Engineer: The target is a nuclear transport factor 2 family protein from Pseudomonas.

Target sequence: ESSKHLVSDFLKAFSSGNLEAISAFFHEDFSWWVAGSLEGLSGTYDRRQMCELLSGITAVYKQGALPVTPISMIAESDRVAVEVQCYAELVNGRIYKNQLHMAIELSDGKIKRIREYMDTVHAYDTFLAP

Starting minibinder sequence: SEKLERLMAKVKKALEKLKAAKANGEDGEVAEEAEEAYREAMGYAFLEVQRDLGVEKPFEFTRYINSLN

In silico complex, binder last:
């Protein structure tokens, strides 16, 4: 099941916080959409924008990364739906502990599109609230 | 904002220490401490930019910081 292996490897790279390792999975036409109406977080990022976001946002975590653990994964052809759990302490002492759904499209052995859903109230409380 | 300005000053100071450690050939624990201090300062600044400016895409902050290198 090559689609599931590709996504699993991507999630390991993402969990490492290593931008070069993470971005190696991105298709040249990559996009990542973050659900919700969270100013400063929600919206669509192209490849360059996501690399720039990841370069900065990993610094908010004490360990330099947001580790994610896959819970469930369904794949058909070039589409993968995965549920993950994440947990990280931020430098300001807040805890981000969320459950995510990622709808992923693959192309040419790369990740071309991610749509990420999560508990937006918790994301707001963690990253954006005063 | 005044808070963001203070945080940016700490980022720039930590970056100077990191550059100095690298320029002096220091490595091991000294270099690791300098990198950790820089990352922590960046984390606080990034959270403040994300919250305070209400900007659509906080990646502009990261781009600016990278331009200082």
């Amino acid at each position: 099941e090559s689609s599931k292996h590709l996504v699993s490897d991507f999630l390991k790279a993402f969990s490492s916080g290593n931008l070069e390792a993470i971005s190696a999975f991105f298709h040249e036409d990559f996009s990542w959409w973050v659900a919700g109406s969270l100013e400063g977080l929600s919206g669509t990022y192209d490849r360059r924008q996501m690399c720039e976001l990841l370069s900065g946002i990993t610094a908010v975590y004490k360990q330099g990364a947001l580790p994610v653990t896959p819970i469930s994964m369904i794949a058909e052809s070039d589409r993968v739906a995965v549920e993950v759990q994440c947990y990280a302490e931020l430098v300001n002492g807040r805890i981000y502990k969320n459950q995510l759904h990622m709808a992923i499209e693959l192309s040419d052995g790369k990740i071309k599109r991610i749509r990420e859903y999560m508990d937006t109230v918790h994301a707001y409380d963690t990253f954006l609230a005063p | 904002s005044e808070k963001l300005e203070r945080l940016m000053a700490k980022v720039k100071k930590a970056l100077e220490k990191l550059k100095a450690a690298k320029a002096n050939g220091e490595d091991g624990e000294v270099a690791e401490e300098a990198e950790e201090a820089y990352r922590e300062a960046m984390g606080y600044a990034f959270l403040e930019v994300q919250r305070d400016l209400g900007v659509e895409k906080p990646f502009e902050f990261t781009r600016y910081i990278n331009s200082l290198n």

Every structure and binding outcome here comes from computation rather than experiment.

Could Arg63His in the binder weaken the interaction with the target?

Analyst: Yes, it is predicted to weaken it. In helix 3 of the starting design, Arg63 forms a salt bridge with target Glu52, although it also lies near the like charge of target Arg48. Histidine is shorter and mostly uncharged, so losing that bridge is a plausible cause, but the variant cannot be placed reliably on the target. The starting design remains the template.

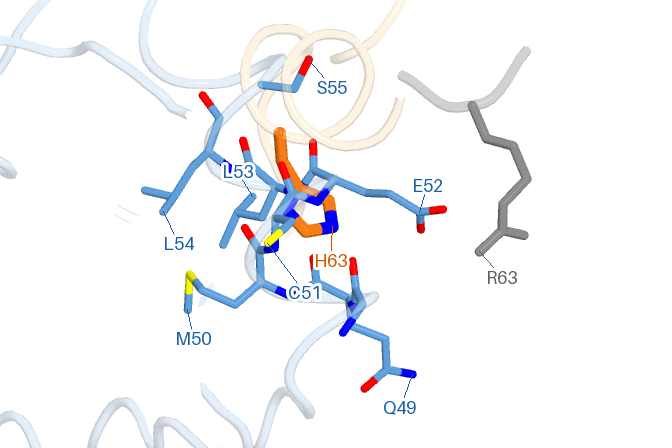
Arg63His overlaid on the earlier pose beside target residues Arg48 through Ser55, with the old side chain gray, the new one orange and the target's residues blue. Throughout, dashed lines are the polar contacts of just the one model drawn; the text follows the consensus of the predictions, so the two can differ.

Engineer: Could Gln50Leu/Thr62Val boost the binder's affinity?

Analyst: Yes, the prediction is stronger binding. In helix 2, Gln50 hydrogen-bonds to the backbone of target Gly40, whereas Leu50 rests against target Gly40 and Leu41. In helix 3, Thr62 touches target Glu52, Ser55 and Gly56, of which Val62 keeps only Glu52. Binder Phe59 also gains target Tyr45. Pairing leucine with leucine may bury nonpolar surface, though neither substitution is tested alone. Both enter the template.

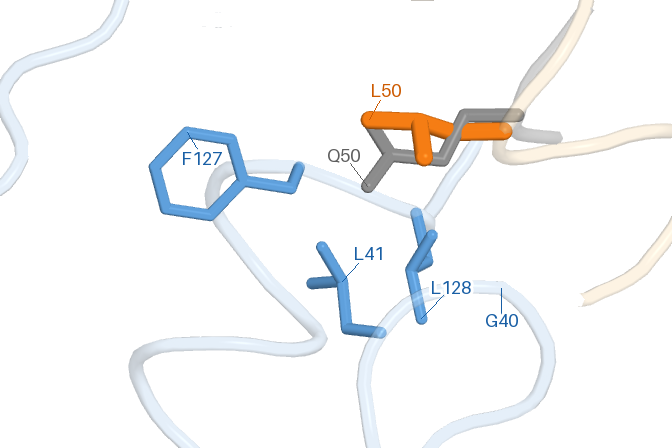
Gln50Leu with target Gly40, Leu41, Phe127 and Leu128.

Engineer: What is the expected outcome of Met8Glu relative to the template?

Analyst: Binding is expected to improve. Position 8, in helix 1, makes no lasting target contact with either side chain. Elsewhere, binder Arg39, Met42 and Leu50 gain contacts with target Gly64, Ala59 and Phe127, respectively, while binder Tyr44 loses target Asn92. The effect seems indirect, perhaps a shift in how the helices settle. Glu8 is carried forward.

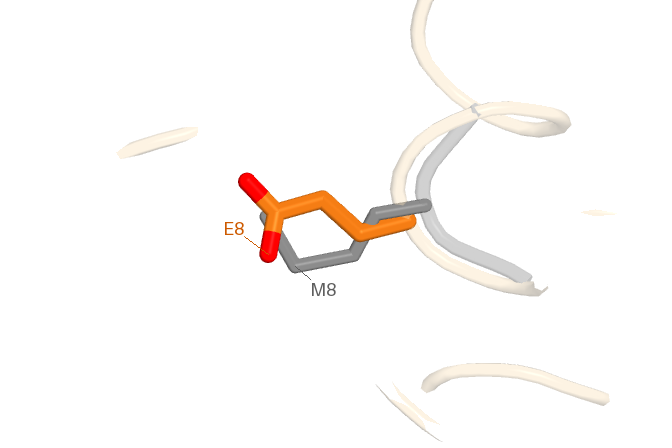
Met8Glu, with no target residue near enough to draw.

Engineer: Would you estimate that Glu16Met improves, impairs or maintains binding?

Analyst: It impairs predicted binding. This helix 1 position also stays clear of the target before and after. Binder Leu50 loses target Phe127, binder Pro58 loses target Gly40, and binder Phe59 trades target Glu52 for Leu53, while binder Tyr44 regains target Asn92. The contacts do not reveal how a remote substitution causes these shifts. The template keeps Glu16.

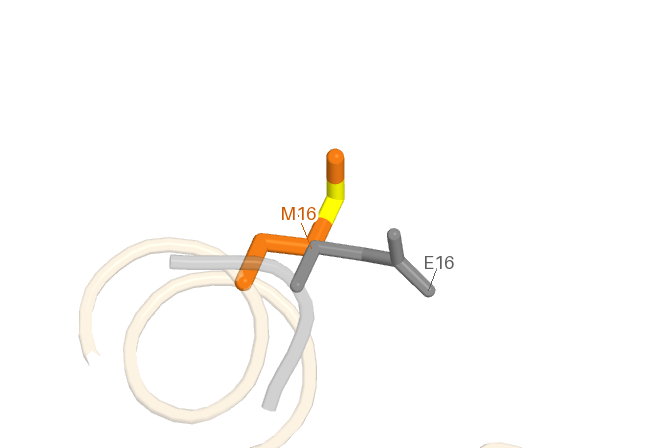
Glu16Met, with no target residue within drawing range.

Engineer: Could Arg51His/Phe59Lys weaken the interaction?

Analyst: Yes, the computed binding is far weaker. In the template, Arg51 of helix 2 leans on target Leu128, near the like-charged target Arg94, and Phe59 of helix 3 lies against target Tyr45, Gln49 and Glu52. The variant has no dependable bound arrangement. Replacing a broad aromatic ring with a flexible, charged lysine could cost packing, but shortening residue 51 may matter too. Neither is kept.

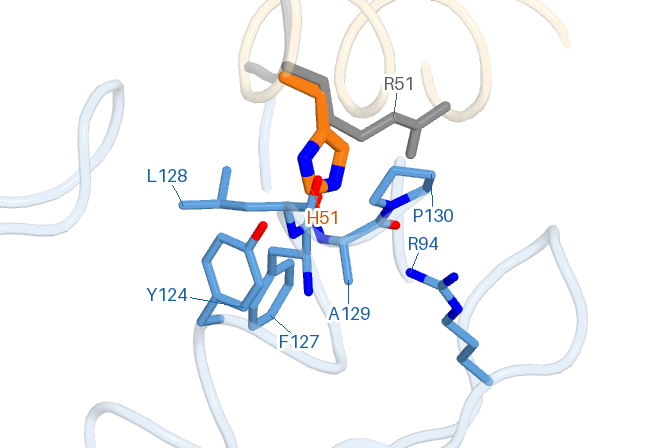
Arg51His superimposed on the earlier pose, with target residues including Arg94, Phe127 and Leu128.

Engineer: Could Leu50Ile/Arg63Phe strengthen binding?

Analyst: No, it is predicted to reduce it. Binder Leu50 touches target Leu41 and Phe127, while Ile50 touches Leu41 and Leu128. Binder Arg63 lies against target Arg48 and Glu52 and forms its salt bridge with the latter, whereas Phe63 only grazes Glu52. Binder Leu53 and Pro58 lose target Glu39 and Gly40, respectively, though binder Tyr44 regains target Asn92 and binder Arg51 is no longer near target Arg94. Together with Arg63His, this suggests that the salt bridge matters, although isoleucine may share the blame. The template stands.

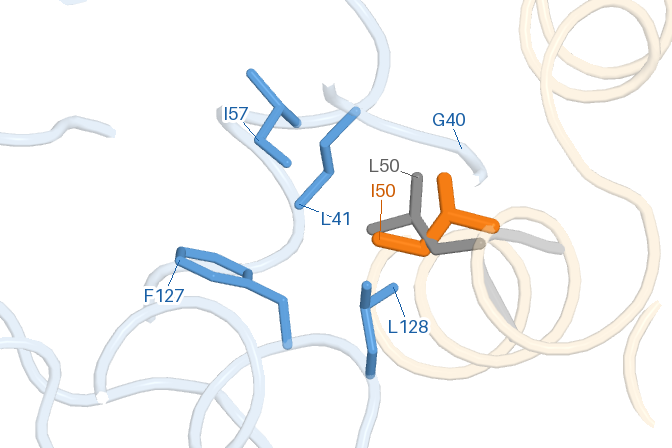
Leu50Ile among target Gly40, Leu41, Ile57, Phe127 and Leu128.

Engineer: How is Arg39His/Val62Tyr expected to compare with the template?

Analyst: Predicted binding is greatly impaired. Arg39, in binder helix 2, hydrogen-bonds to the backbone of target Tyr61 and Lys62 and touches target Ala59 and Gly64. Binder Val62 sits against target Glu52. Histidine may be too short to reach that backbone, and tyrosine may crowd the target helix, but with the variant's placement uncertain, both ideas are inferences. The pair is dropped.

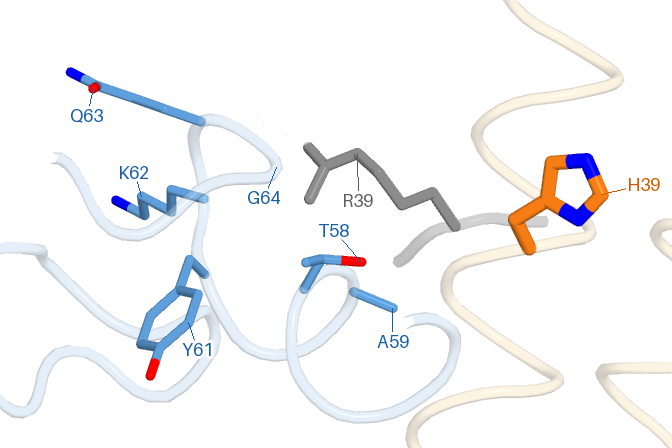
Arg39His laid over the earlier pose, with target residues including Ala59, Tyr61, Lys62 and Gly64.

Engineer: Does Glu32Ala/Ala41Thr improve, impair or maintain binding?

Analyst: It improves modelled binding. Both positions are in helix 2, and neither holds a contact with the target before or after. Binder Tyr44 recovers target Asn92, and binder Arg51 is no longer close to target Arg94, while binder Arg39 loses target Gly64 and binder Leu50 loses target Phe127. Less charge repulsion might help, but these mixed changes give no clear explanation. Both substitutions join the template.

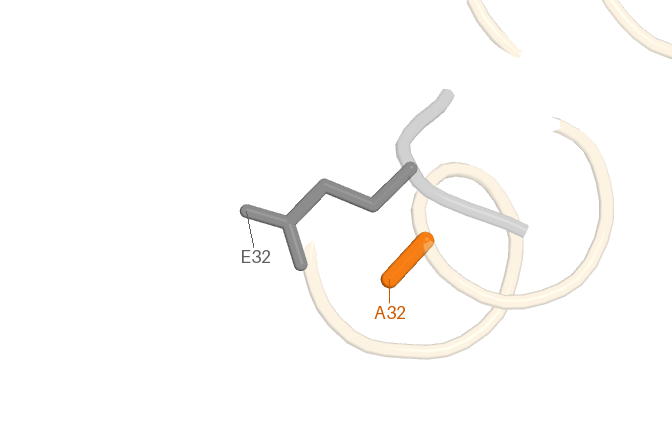
Glu32Ala, with no target residue close enough to appear.

Engineer: Could Glu36Arg weaken the interaction?

Analyst: That is unlikely; predicted binding stays similar. Neither glutamate nor arginine at this helix 2 position engages the target consistently, which may be why even a charge reversal is tolerated. The template retains Glu36.

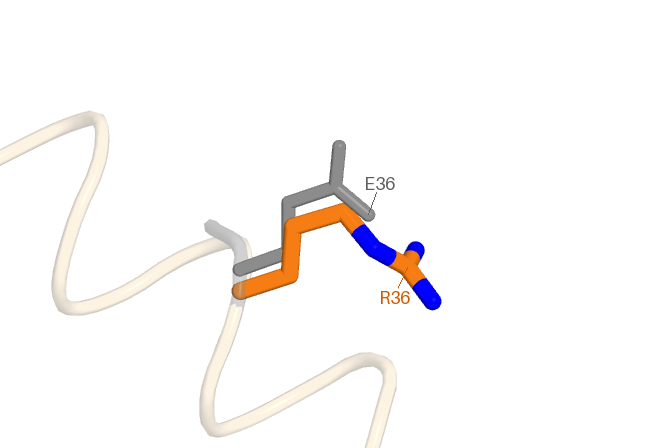
Glu36Arg, with no target residue near enough to show.

Engineer: Could Glu35Tyr/Val55Ile boost affinity?

Analyst: No, predicted binding falls sharply. Glu35 in binder helix 2 has no regular partner on the target, and Val55 in helix 3 touches target Glu39. The variant yields no trustworthy bound structure, and those sparse contacts do not explain so large a loss. The template is unchanged.

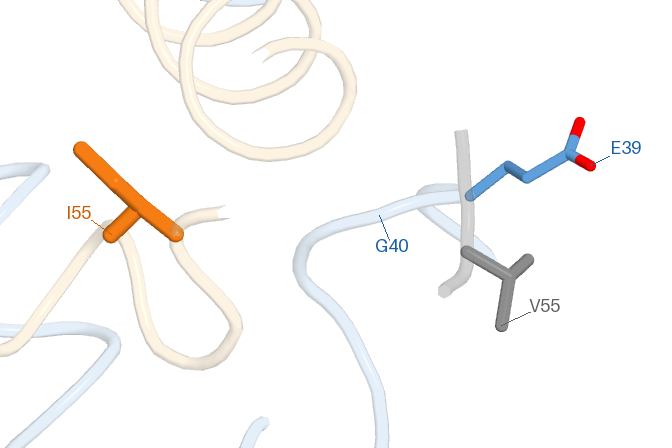
Val55Ile overlaid on the earlier pose next to target Glu39 and Gly40.

Engineer: What outcome is expected for Gly43Ala/Arg51Tyr against the template?

Analyst: Binding is expected to be much poorer. Gly43, in binder helix 2, just brushes target Ala59, Val60 and Val91, and binder Arg51 rests on target Leu128. Glycine lets a helix approach closely, so even a methyl group might obstruct it. A rigid tyrosine ring might also fit poorly where the flexible arginine lies. The variant's own contacts are too uncertain to separate these possibilities, and neither substitution is adopted.

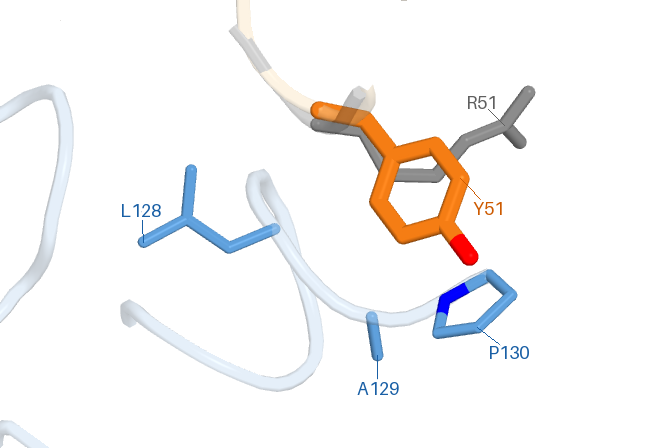
Arg51Tyr with target Leu128, Ala129 and Pro130.

Engineer: What is your estimate for Met42Glu/Gly43Leu: improved, impaired or maintained?

Analyst: Severely impaired, according to the prediction. In the template's helix 2, Met42 covers target Ala59, beside the close approach of binder Gly43. No convincing placement emerges for the variant. Glutamate would put a charge against a nonpolar patch, and leucine would add bulk where there seems to be little room. That fits the previous round, though neither isolates position 43. The template keeps Met42 and Gly43.

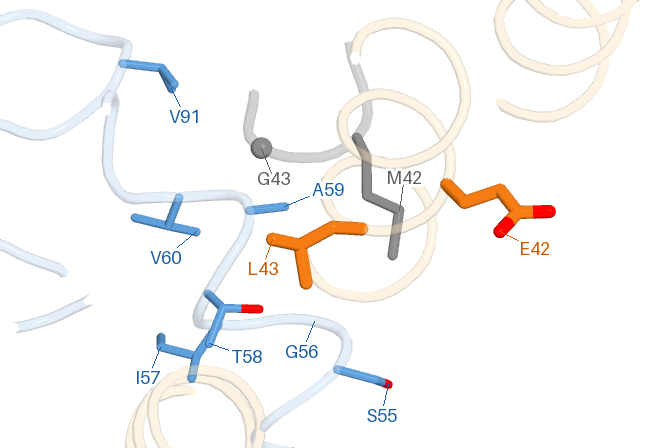
Met42Glu/Gly43Leu superimposed on the earlier pose, with target Ser55 through Val60 and Val91.

Engineer: Could Pro58Val/Asn69Gln weaken the interaction?

Analyst: Probably not; it is predicted to strengthen it. Pro58 in helix 3 has no persistent target contact in this template, and Val58 lightly touches target Leu53. Position 69, in the binder's terminal loop, stays unengaged. Binder Asn66 gains a hydrogen bond to target Ser55, and binder Leu50 and Val55 gain target Leu128 and Gly40, respectively, while binder Leu47 loses target Asn92. Removing proline restores a backbone NH and may let helix 3 seat better, but the credit belongs to the pair. Both go into the template.

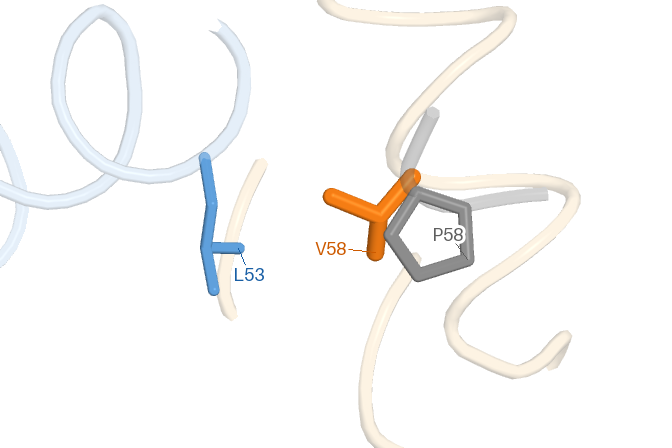
Pro58Val beside target Leu53.

Engineer: Could Phe46Trp/Arg51Glu boost binding?

Analyst: No, computed binding is greatly reduced. In binder helix 2, Trp46 meets the same target residues as Phe46: Leu53, Gly56, Ile57 and Val60. Binder Glu51 only skims target Phe127, Leu128 and Ala129, where Arg51 rests on Leu128. The larger ring may fit less well despite having the same neighbours, or the shorter, acidic side chain may give up useful packing. Neither is carried forward.

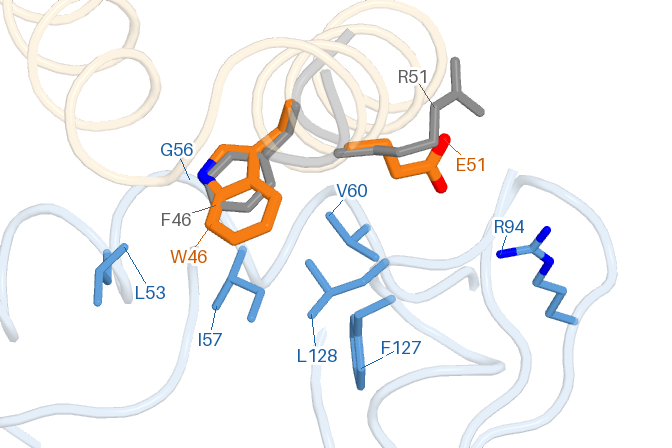
Phe46Trp/Arg51Glu with target Leu53, Gly56, Ile57, Val60, Arg94, Phe127 and Leu128.

Engineer: How should Glu40Ser/Val55Ile fare relative to the template?

Analyst: Predicted binding is comparable. At position 40 in binder helix 2, glutamate and serine alike make only marginal contact with target Val91. Binder Ile55 keeps valine's contact with target Gly40 and also reaches target Tyr45, without evident benefit to the pair. The template stays as it is.

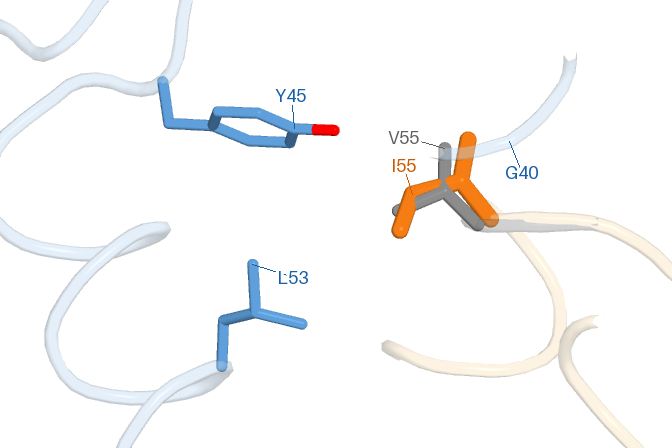
Val55Ile with target Gly40, Tyr45 and Leu53.

Engineer: Would Val55Ile alone improve, impair or maintain binding?

Analyst: It is expected to maintain it. The longer side chain again adds target Tyr45 to the Gly40 contact, so an extra contact need not mean a better design. Isoleucine is tolerated in this template, but Val55 stays.

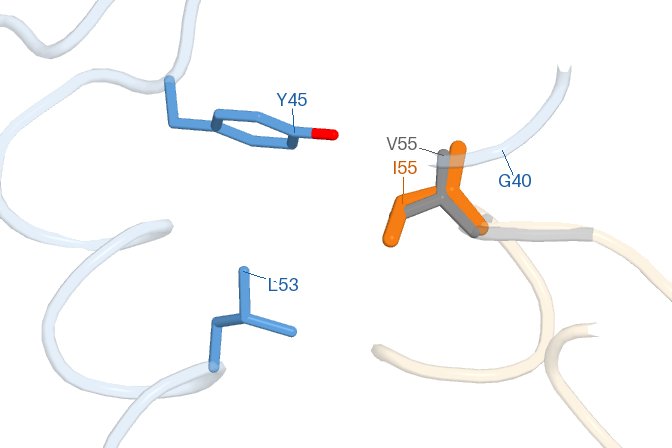
Val55Ile as a single substitution, near target Gly40, Tyr45 and Leu53.

Engineer: Could Glu35Tyr alone weaken the interaction?

Analyst: That is unlikely; modelled binding stays level, and neither side chain keeps contact with the target. Each half of Glu35Tyr/Val55Ile is therefore tolerated here. Their earlier large loss could reflect the combination or the older template, which lacks Pro58Val/Asn69Gln. Glu35 is retained.

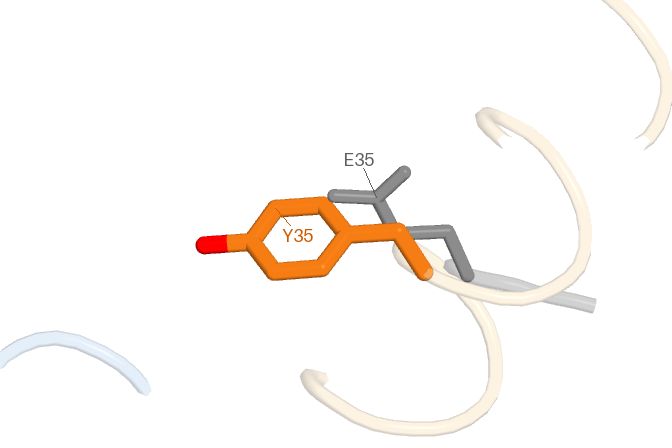
Glu35Tyr, with no target residue close enough to draw.

Engineer: Which design comes out best overall?

Analyst: The template carrying Met8Glu/Glu32Ala/Ala41Thr/Gln50Leu/Pro58Val/Thr62Val/Asn69Gln. It is predicted to bind far better than the starting design, and its interface is modelled with confidence.

Final sequence: SEKLERLEAKVKKALEKLKAAKANGEDGEVAAEAEEAYRETMGYAFLEVLRDLGVEKVFEFVRYINSLQ

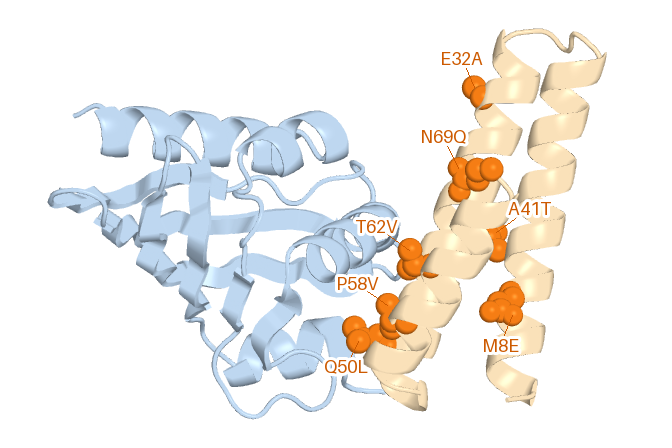
The whole final complex, with the target pale blue, the binder pale orange and the side chains that differ from the start as orange spheres.

Engineer: What does this target want from a binder?

Analyst: The predictions favor a largely nonpolar face on helix 2. Binder Phe46 covers target Leu53, Gly56, Ile57 and Val60, binder Leu47 meets target Val60, Leu90 and Phe127, and binder Leu50 meets target Gly40, Leu41 and Leu128. The long side chains of binder Met42 and Arg51 rest on target Ala59 and Leu128, while binder Arg39 and Tyr44 hydrogen-bond to the target backbone at Tyr61 and Val91, respectively.

On helix 3, they favor aromatic Phe59 against target Tyr45, Gln49 and Glu52, positive Arg63 paired with target Glu52, and polar Asn66 bonded to target Ser55. Compact valines suit binder positions 55, 58 and 62, with isoleucine also acceptable at 55.

The clearest thing to avoid is giving up the Arg63 salt bridge. The predictions also caution against enlarging binder Gly43, Phe46 or Val62 and against replacing binder Arg39, Met42, Arg51 or Phe59, though all that evidence comes from paired substitutions. Positions away from the interface can move predicted binding either way, so each is best judged in the template that will carry it.